# A nanobody against the Obg domain of zebrafish GTP-binding protein 10

The target is the Obg domain of GTP-binding protein 10 from Danio rerio.

Target sequence: GNFVDNVRLYVRGGTGGMGLPRLGGHGGDGGDVWVVAKKDTRLKQIKDKHPDKRFIAGVGSNSSIQALRGAKGEDVEVFAPTGISVTSDHGRMLGELNREGDKLLVAKGGRGGSPQSGFLPNKGQTRNIRLDLKLI

Starting nanobody, numbered sequentially along the chain: QGQLVESGGGLVQPGGSLRLSCADAGDTFSDNSMAWYRQAPGKERELVARISATGRTYYADFVKGRFTISRDNAKSTLYLQMNSLKPEDTAMYYCARKEQGVGGPRIDYWGQGTRVTVSA

Predicted starting complex, target first:
Amino acid sequence: GNFVDNVRLYVRGGTGGMGLPRLGGHGGDGGDVWVVAKKDTRLKQIKDKHPDKRFIAGVGSNSSIQALRGAKGEDVEVFAPTGISVTSDHGRMLGELNREGDKLLVAKGGRGGSPQSGFLPNKGQTRNIRLDLKLI
Amino acid sequence: QGQLVESGGGLVQPGGSLRLSCADAGDTFSDNSMAWYRQAPGKERELVARISATGRTYYADFVKGRFTISRDNAKSTLYLQMNSLKPEDTAMYYCARKEQGVGGPRIDYWGQGTRVTVSA
């Protein structure tokens, strides 16, 4: 049949925004990518809705004269069924999602530019992850 | 995809309150992040607040605890409770649905806006 018991995803946190040296402005942090357990969700739905299996969070906003503190980039939430395990492409267990509402951070956004970083932002964390059903 | 319809704007005195609503006629409301933006005359549109599908919130610094974003997924409705309104909050307020695009950048869907005027 069409049952899917695992899926591999590309996930990337958003790049941070530029700081503003003249006025000490802070760029916003990039958004994060989360996997969230949701009842009545199947792994096949992820593949169907997102055939490229890529999830990239929003870029943090640059500091500007109008807004010296840039806005944080938008988070991305990937809905997955309960009873899954999540591993990285290096085989490291990132976590398990056993109850509805359980959340797992899978890619952290890059920090926005600040005085400490010379007002330059960082790129977000990039990973390939694997979601597996823990079948009984 | 459906239309987004904002309501609840109006004229209010400084210090007053308004509650904005945004009804989403589409069937993807509960799967998507939602946001309120505003645009004052002569200014660029700016983010006011964001709420994820699961209820995680983000507020622009100028909000300073005066506004609260919320959502009711059963009614496919987004809300913005605005308290302690100031004249600088005068703007057109827009609801946005933030959809993840397949293989590409995020796609934003916008409502027509509701006008908020704060004046003595």
């Amino acid at each position: 049949g069409n049952f899917v018991d695992n899926v591999r995803l590309y996930v990337r946190g958003g790049t941070g925004g530029m700081g503003l040296p003249r006025l000490g402005g802070h760029g916003g942090d990039g958004g994060d990518v989360w996997v969230v357990a949701k009842k009545d969700t199947r792994l096949k739905q992820i593949k169907d809705k997102h055939p490229d299996k890529r999830f990239i969070a929003g870029v943090g906003s640059n500091s500007s004269i109008q807004a010296l503190r840039g806005a944080k980039g938008e988070d991305v939430e990937v809905f997955a069924p309960t009873g899954i395990s999540v591993t990285s492409d290096h085989g490291r267990m990132l976590g398990e999602l056993n109850r509805e509402g359980d959340k797992l951070l899978v890619a952290k956004g890059g920090r926005g530019g600040s005085p400490q970083s010379g007002f330059l932002p960082n790129k977000g964390q990039t990973r390939n992850i694997r979601l597996d059903l823990k079948l009984i | 995809q459906g239309q987004l319809v904002e309501s609840g704007g109006g004229l209010v005195q400084p210090g007053g309150s308004l509650r904005l609503s945004c009804a989403d006629a589409g069937d993807t409301f509960s799967d998507n992040s939602m946001a309120w933006y505003r645009q004052a005359p002569g200014k660029e549109r700016e983010l006011v607040a964001r709420i994820s599908a699961t209820g995680r919130t983000y507020y622009a610094d100028f909000v300073k605890g005066r506004f609260t974003i919320s959502r009711d997924n059963a009614k496919s409705t987004l809300y913005l409770q605005m308290n302690s309104l100031k004249p600088e909050d005068t703007a057109m307020y827009y609801c946005a649905r933030k959809e993840q695009g397949v293989g590409g950048p995020r796609i934003d869907y916008w409502g027509q806006g509701t006008r908020v005027t704060v004046s003595a």

Every structure and binding outcome here comes from a prediction, and none from a measurement.

## CDR2 and CDR3 along the target's strands and loop

The first step is A53N in CDR2, where the binder's Ala53 rests against target Phe79. The variant ranks lower, so the starting sequence remains the working design. Asn53 cannot be placed reliably, but a polar amide is plausibly a poorer partner for an aromatic ring than a small methyl group.

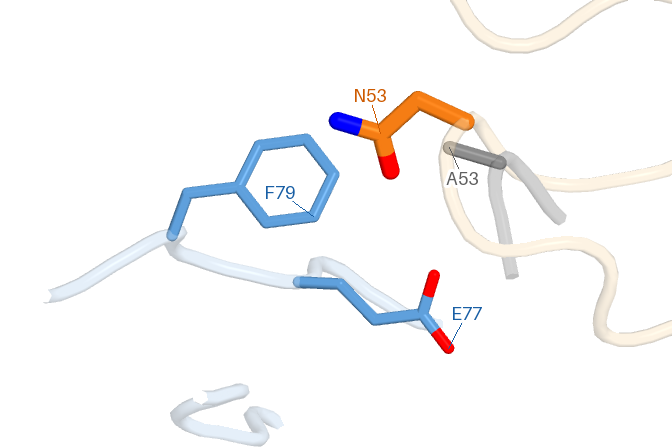
A53N near target Glu77 and Phe79, with the old side chain in gray, the new one in orange and target residues in blue. Throughout, dashed lines are the polar contacts of just the one model drawn; a bond that most other predictions lack is treated as absent in the text.

Next comes Y58R, also in CDR2. The binder's Tyr58 lies against Ala71 and Lys72 in a target loop and hydrogen bonds to the Lys72 backbone. Computed binding goes down sharply, and tyrosine stays. No trustworthy pose emerges, though trading a flat ring for a positive charge beside a lysine is a likely cause.

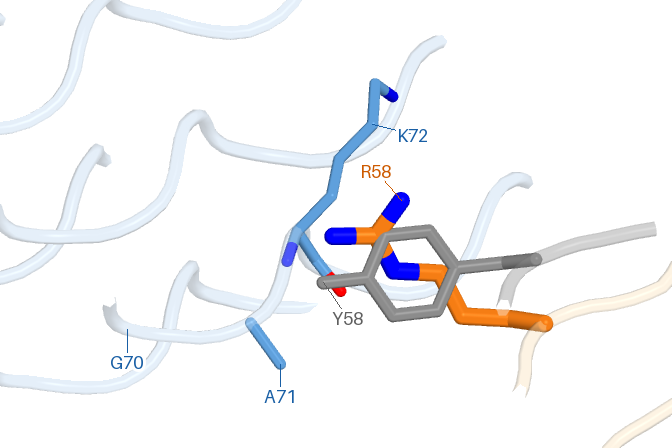
Y58R beside target Gly70, Ala71 and Lys72.

In CDR3, Q100F replaces a glutamine that touches Val76 on a target strand. The replacement is predicted to be deleterious and is dropped. The modelled complex is too uncertain to give contacts, but a rigid ring may be an awkward shape for this site.

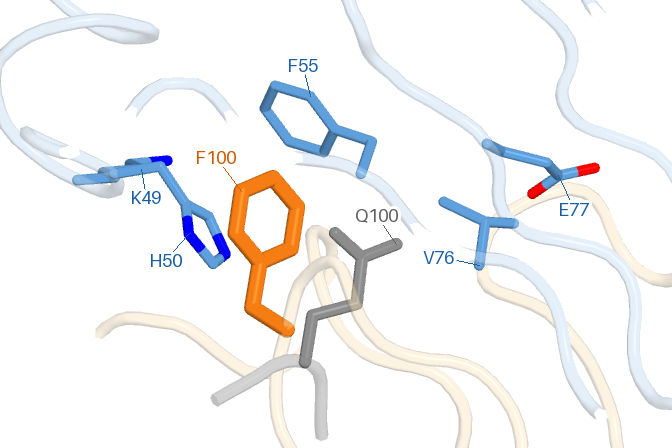
Q100F with target His50, Phe55 and Val76.

T54K alters a CDR2 threonine that contacts target Val36, Glu77 and Phe79, with both backbone and side-chain hydrogen bonds to Glu77. This variant ranks far lower, so Thr54 remains. Lysine might seem a natural partner for glutamate, yet it yields no dependable pose. The site probably needs a short side chain that can pack and hydrogen bond at close range.

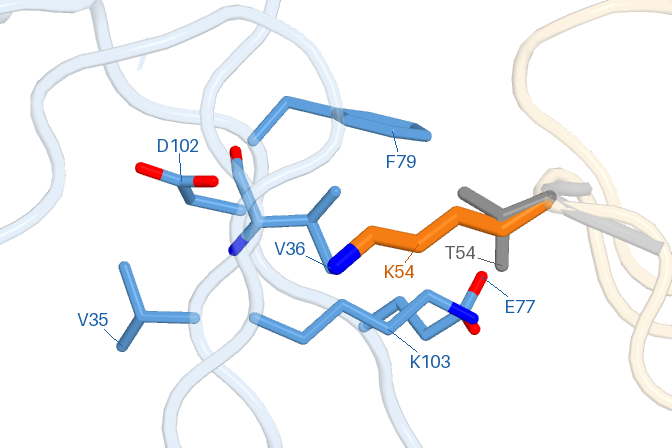
T54K overlaid on the working design's pose, near target Val36, Glu77 and Phe79.

Q100L returns to the binder's Gln100 and its contact with target Val76. Computed binding goes up, and Leu100 enters the working design. Leucine keeps the Val76 contact and also reaches target His50 and Phe55, while the binder's Arg56 gains packing and a salt bridge with target Glu77. A branched aliphatic side chain appears to suit this largely nonpolar patch better than an amide or a ring.

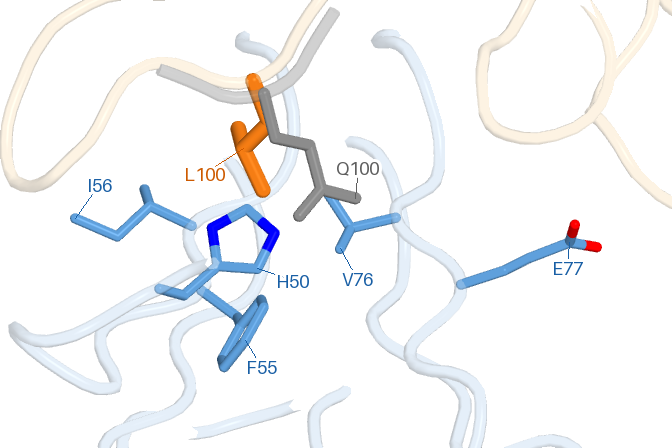
Q100L among target His50, Phe55 and Val76.

The next step, S52T, adds a methyl group to a CDR2 serine that hydrogen bonds to target Glu77. The result ranks higher and becomes the working design. Thr52 preserves the bond and now also packs against Glu77. Elsewhere, the binder's Pro105 gains contact with target Ala57 and Val76, and Arg56 gives up its new contacts with Glu77. The methyl group may fill a little space while leaving the hydroxyl in position.

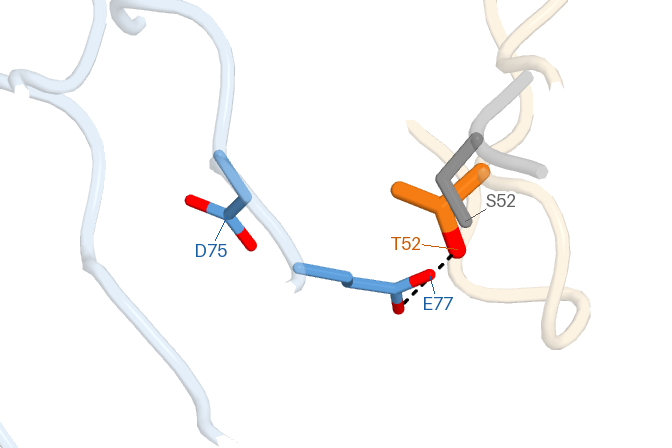
S52T next to target Asp75 and Glu77.

## The base of CDR3 and the end of CDR2

D108A removes a negative charge from CDR3, at an aspartate with no persistent target contact. It is predicted to be beneficial, so the working design now carries Q100L, S52T and D108A. Ala108 has no lasting contact either, which leaves the gain unexplained. An effect on loop shape or overall charge is possible.

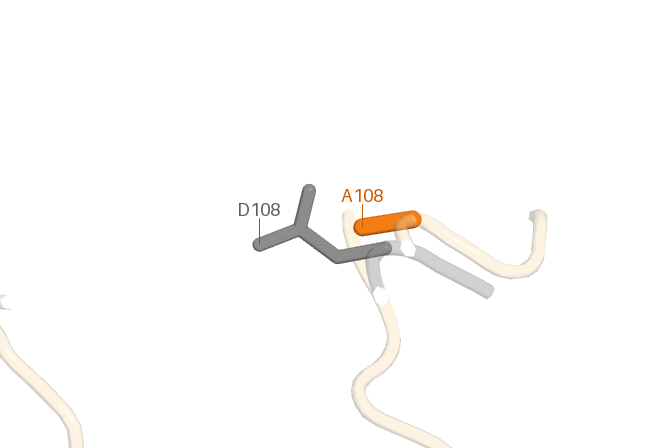
D108A, with no target residue close enough to be drawn.

Y58R is now made in this background, where the binder's Tyr58 still lies on target Ala71 and Lys72 and bonds to the latter's backbone. The variant ranks far lower and is set aside. Arg58 touches Lys72, but the hydrogen bond and the Ala71 contact are gone. Those losses, along with two positive charges close together, probably account for the drop.

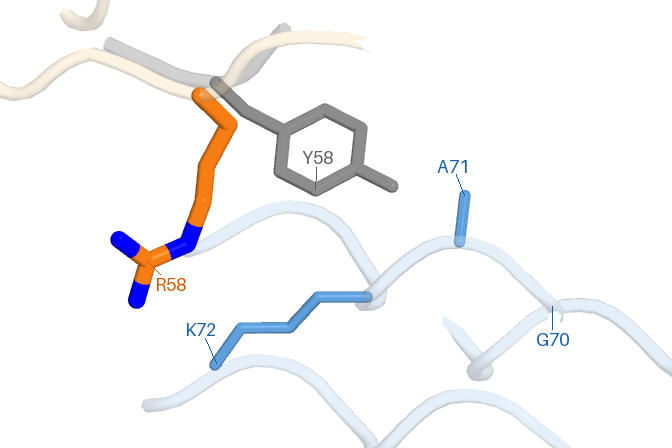
Y58R in the updated design, beside target Gly70, Ala71 and Lys72.

## The contact face of CDR3

L100T puts a smaller, more polar residue where the binder's leucine meets target His50, Phe55 and Val76. Computed binding goes down steeply, and Leu100 is kept. There is no reliable structure to inspect, but threonine is probably too short and too polar to cover this patch.

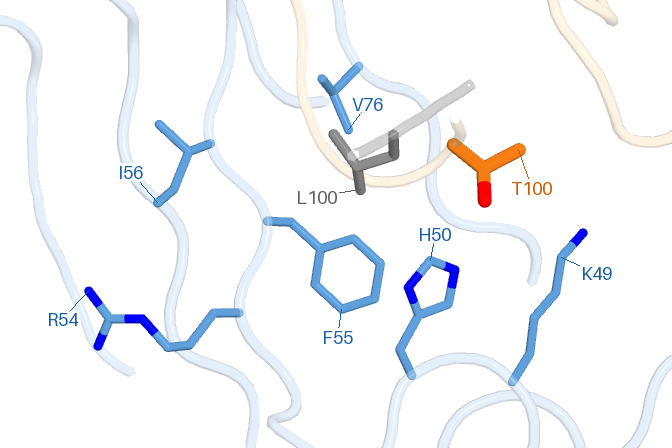
L100T with target His50, Phe55 and Val76.

Further along CDR3, P105H replaces a proline that nestles against target Ala57, Gly58, Glu74 and Val76. This replacement is predicted to be strongly deleterious and is not carried forward. The new pose is uncertain. Histidine may be too bulky here, and it also lacks proline's restraint on the backbone.

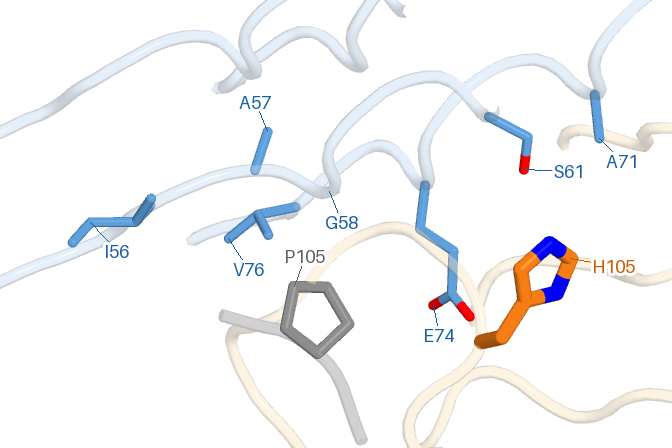
P105H superimposed on the working design's pose, near target Ala57, Gly58, Glu74 and Val76.

G104Y changes the neighboring glycine, which only grazes target Ile56. The design ranks much lower, so Gly104 stays. Tyr104 likewise makes only glancing contact with Ile56. The binder's Ala53 gains a backbone hydrogen bond to target Glu77, but Pro105 loses target Ala57 and Gly58. Glycine may allow a backbone turn that seats the proline.

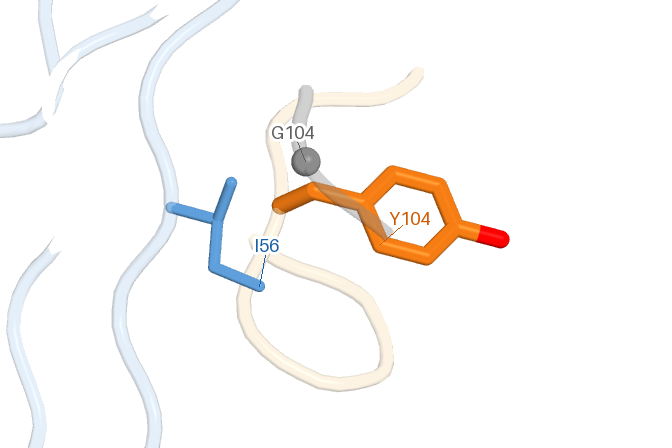
G104Y beside target Ile56.

With L100F, an aromatic ring takes the place of the leucine that contacts target His50, Phe55 and Val76. Computed binding goes down, leaving the working design unchanged. Phe100 touches the same residues, and the binder's Ala53 gains a backbone hydrogen bond to target Glu77. The contacts do not explain the loss, though leucine may simply fit the surface more closely.

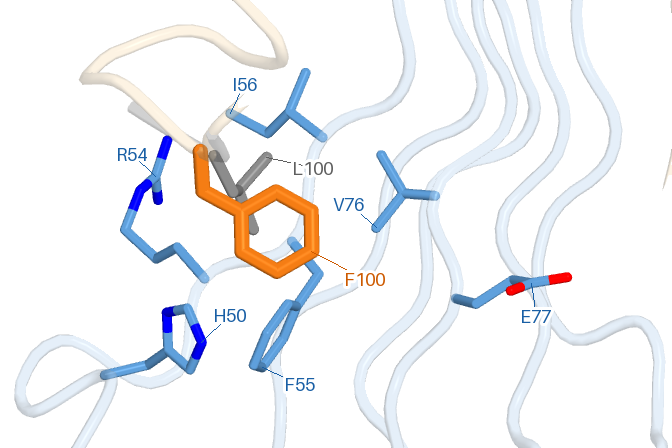
L100F among target His50, Phe55 and Val76.

## Around target Glu77, Glu74 and Lys72

T52R lengthens the CDR2 side chain that packs against and hydrogen bonds to target Glu77. The variant ranks far below the working design and is discarded. Arg52 has no well-defined pose. As with lysine at position 54, a complementary charge seems unable to make up for a long side chain in a tight space.

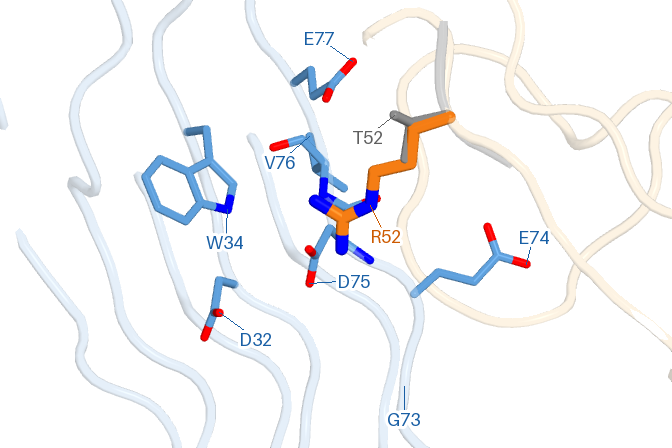
T52R laid onto the working design's pose, near target Trp34, Asp75 and Glu77.

P105R places arginine at the CDR3 proline that contacts target Ala57, Gly58, Glu74 and Val76. Computed binding goes down by a large margin, and proline is retained. The prediction gives no credible pose, so there is no evidence of a salt bridge to Glu74. Taken with P105H, this suggests that the site depends on proline's compact, rigid ring.

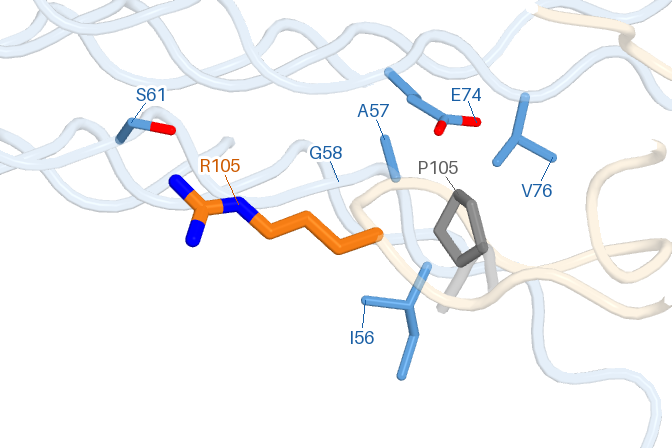
P105R overlaid on the working design's pose, near target Ala57, Gly58, Glu74 and Val76.

T52N substitutes an amide for the threonine side chain that both bonds to and leans on target Glu77. It is predicted to be deleterious, so Thr52 stays. Asn52 keeps a hydrogen bond but loses the packing. In addition, the binder's Thr54 loses its backbone bond to Glu77, and Arg56 its contact with target Trp34. Asparagine's different geometry may shift the surrounding loop.

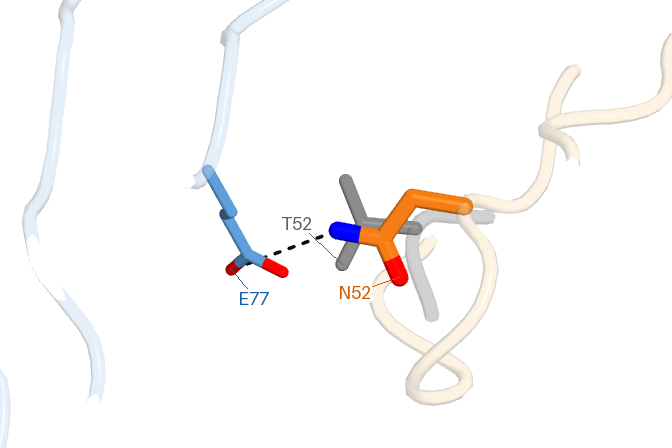
T52N next to target Glu77.

Y58K replaces the CDR2 tyrosine that covers target Ala71 and Lys72 and bonds to the Lys72 backbone. The variant ranks far lower and is not kept. Lys58 makes no sustained target contact, and the binder's framework residue Asp61 stops packing against target Arg69. As with arginine, a flexible positive side chain seems a poor substitute for the ring beside this positively charged loop.

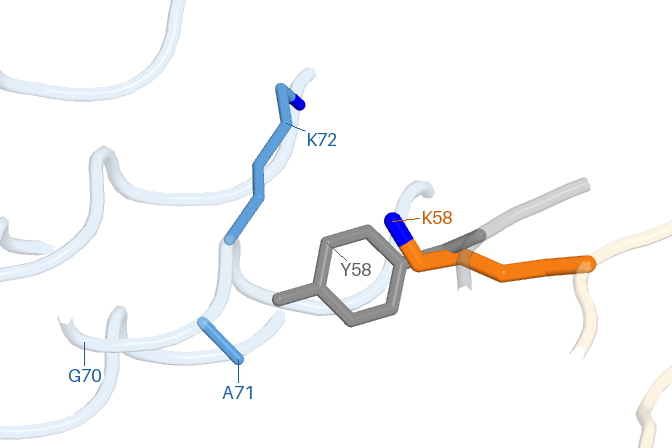
Y58K beside target Gly70, Ala71 and Lys72.

## What this target wants from a binder

The best design carries S52T, Q100L and D108A. It ranks far higher than the start, and its interface is predicted with confidence.

Final sequence: QGQLVESGGGLVQPGGSLRLSCADAGDTFSDNSMAWYRQAPGKERELVARITATGRTYYADFVKGRFTISRDNAKSTLYLQMNSLKPEDTAMYYCARKELGVGGPRIAYWGQGTRVTVSA

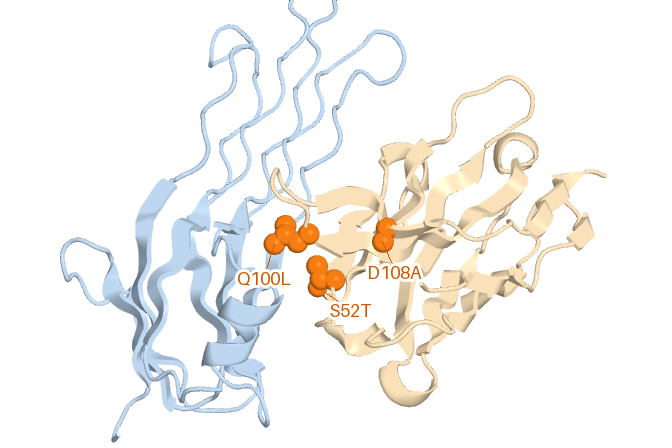
The final complex, with the target in pale blue, the binder in pale orange and the side chains that differ from the start as orange spheres.

In CDR2, the predictions favor small side chains against target Glu77 and Phe79: threonines at 52 and 54 to pack and hydrogen bond, with alanine between them. They also favor Tyr58 on the target loop at Ala71 and Lys72. In CDR3, they favor aliphatic Leu100 against target His50, Phe55 and Val76, and Gly104 followed by a closely packed Pro105. Alanine is preferred to aspartate at 108, for reasons the contacts do not reveal.

Modelled salt bridges join binder Asp31, Arg56, Asp61 and Lys98 to target Lys38, Asp75, Arg69 and Glu74, respectively, and binder Arg50 hydrogen bonds to the target loop's backbone. These positions are never varied, so their importance is untested.

The predictions disfavor long, positive side chains at binder positions 52, 54, 58 and 105, even where a target glutamate is near. They also argue against asparagine at 52 or 53, tyrosine at 104, histidine at 105, and a polar or aromatic substitute for Leu100.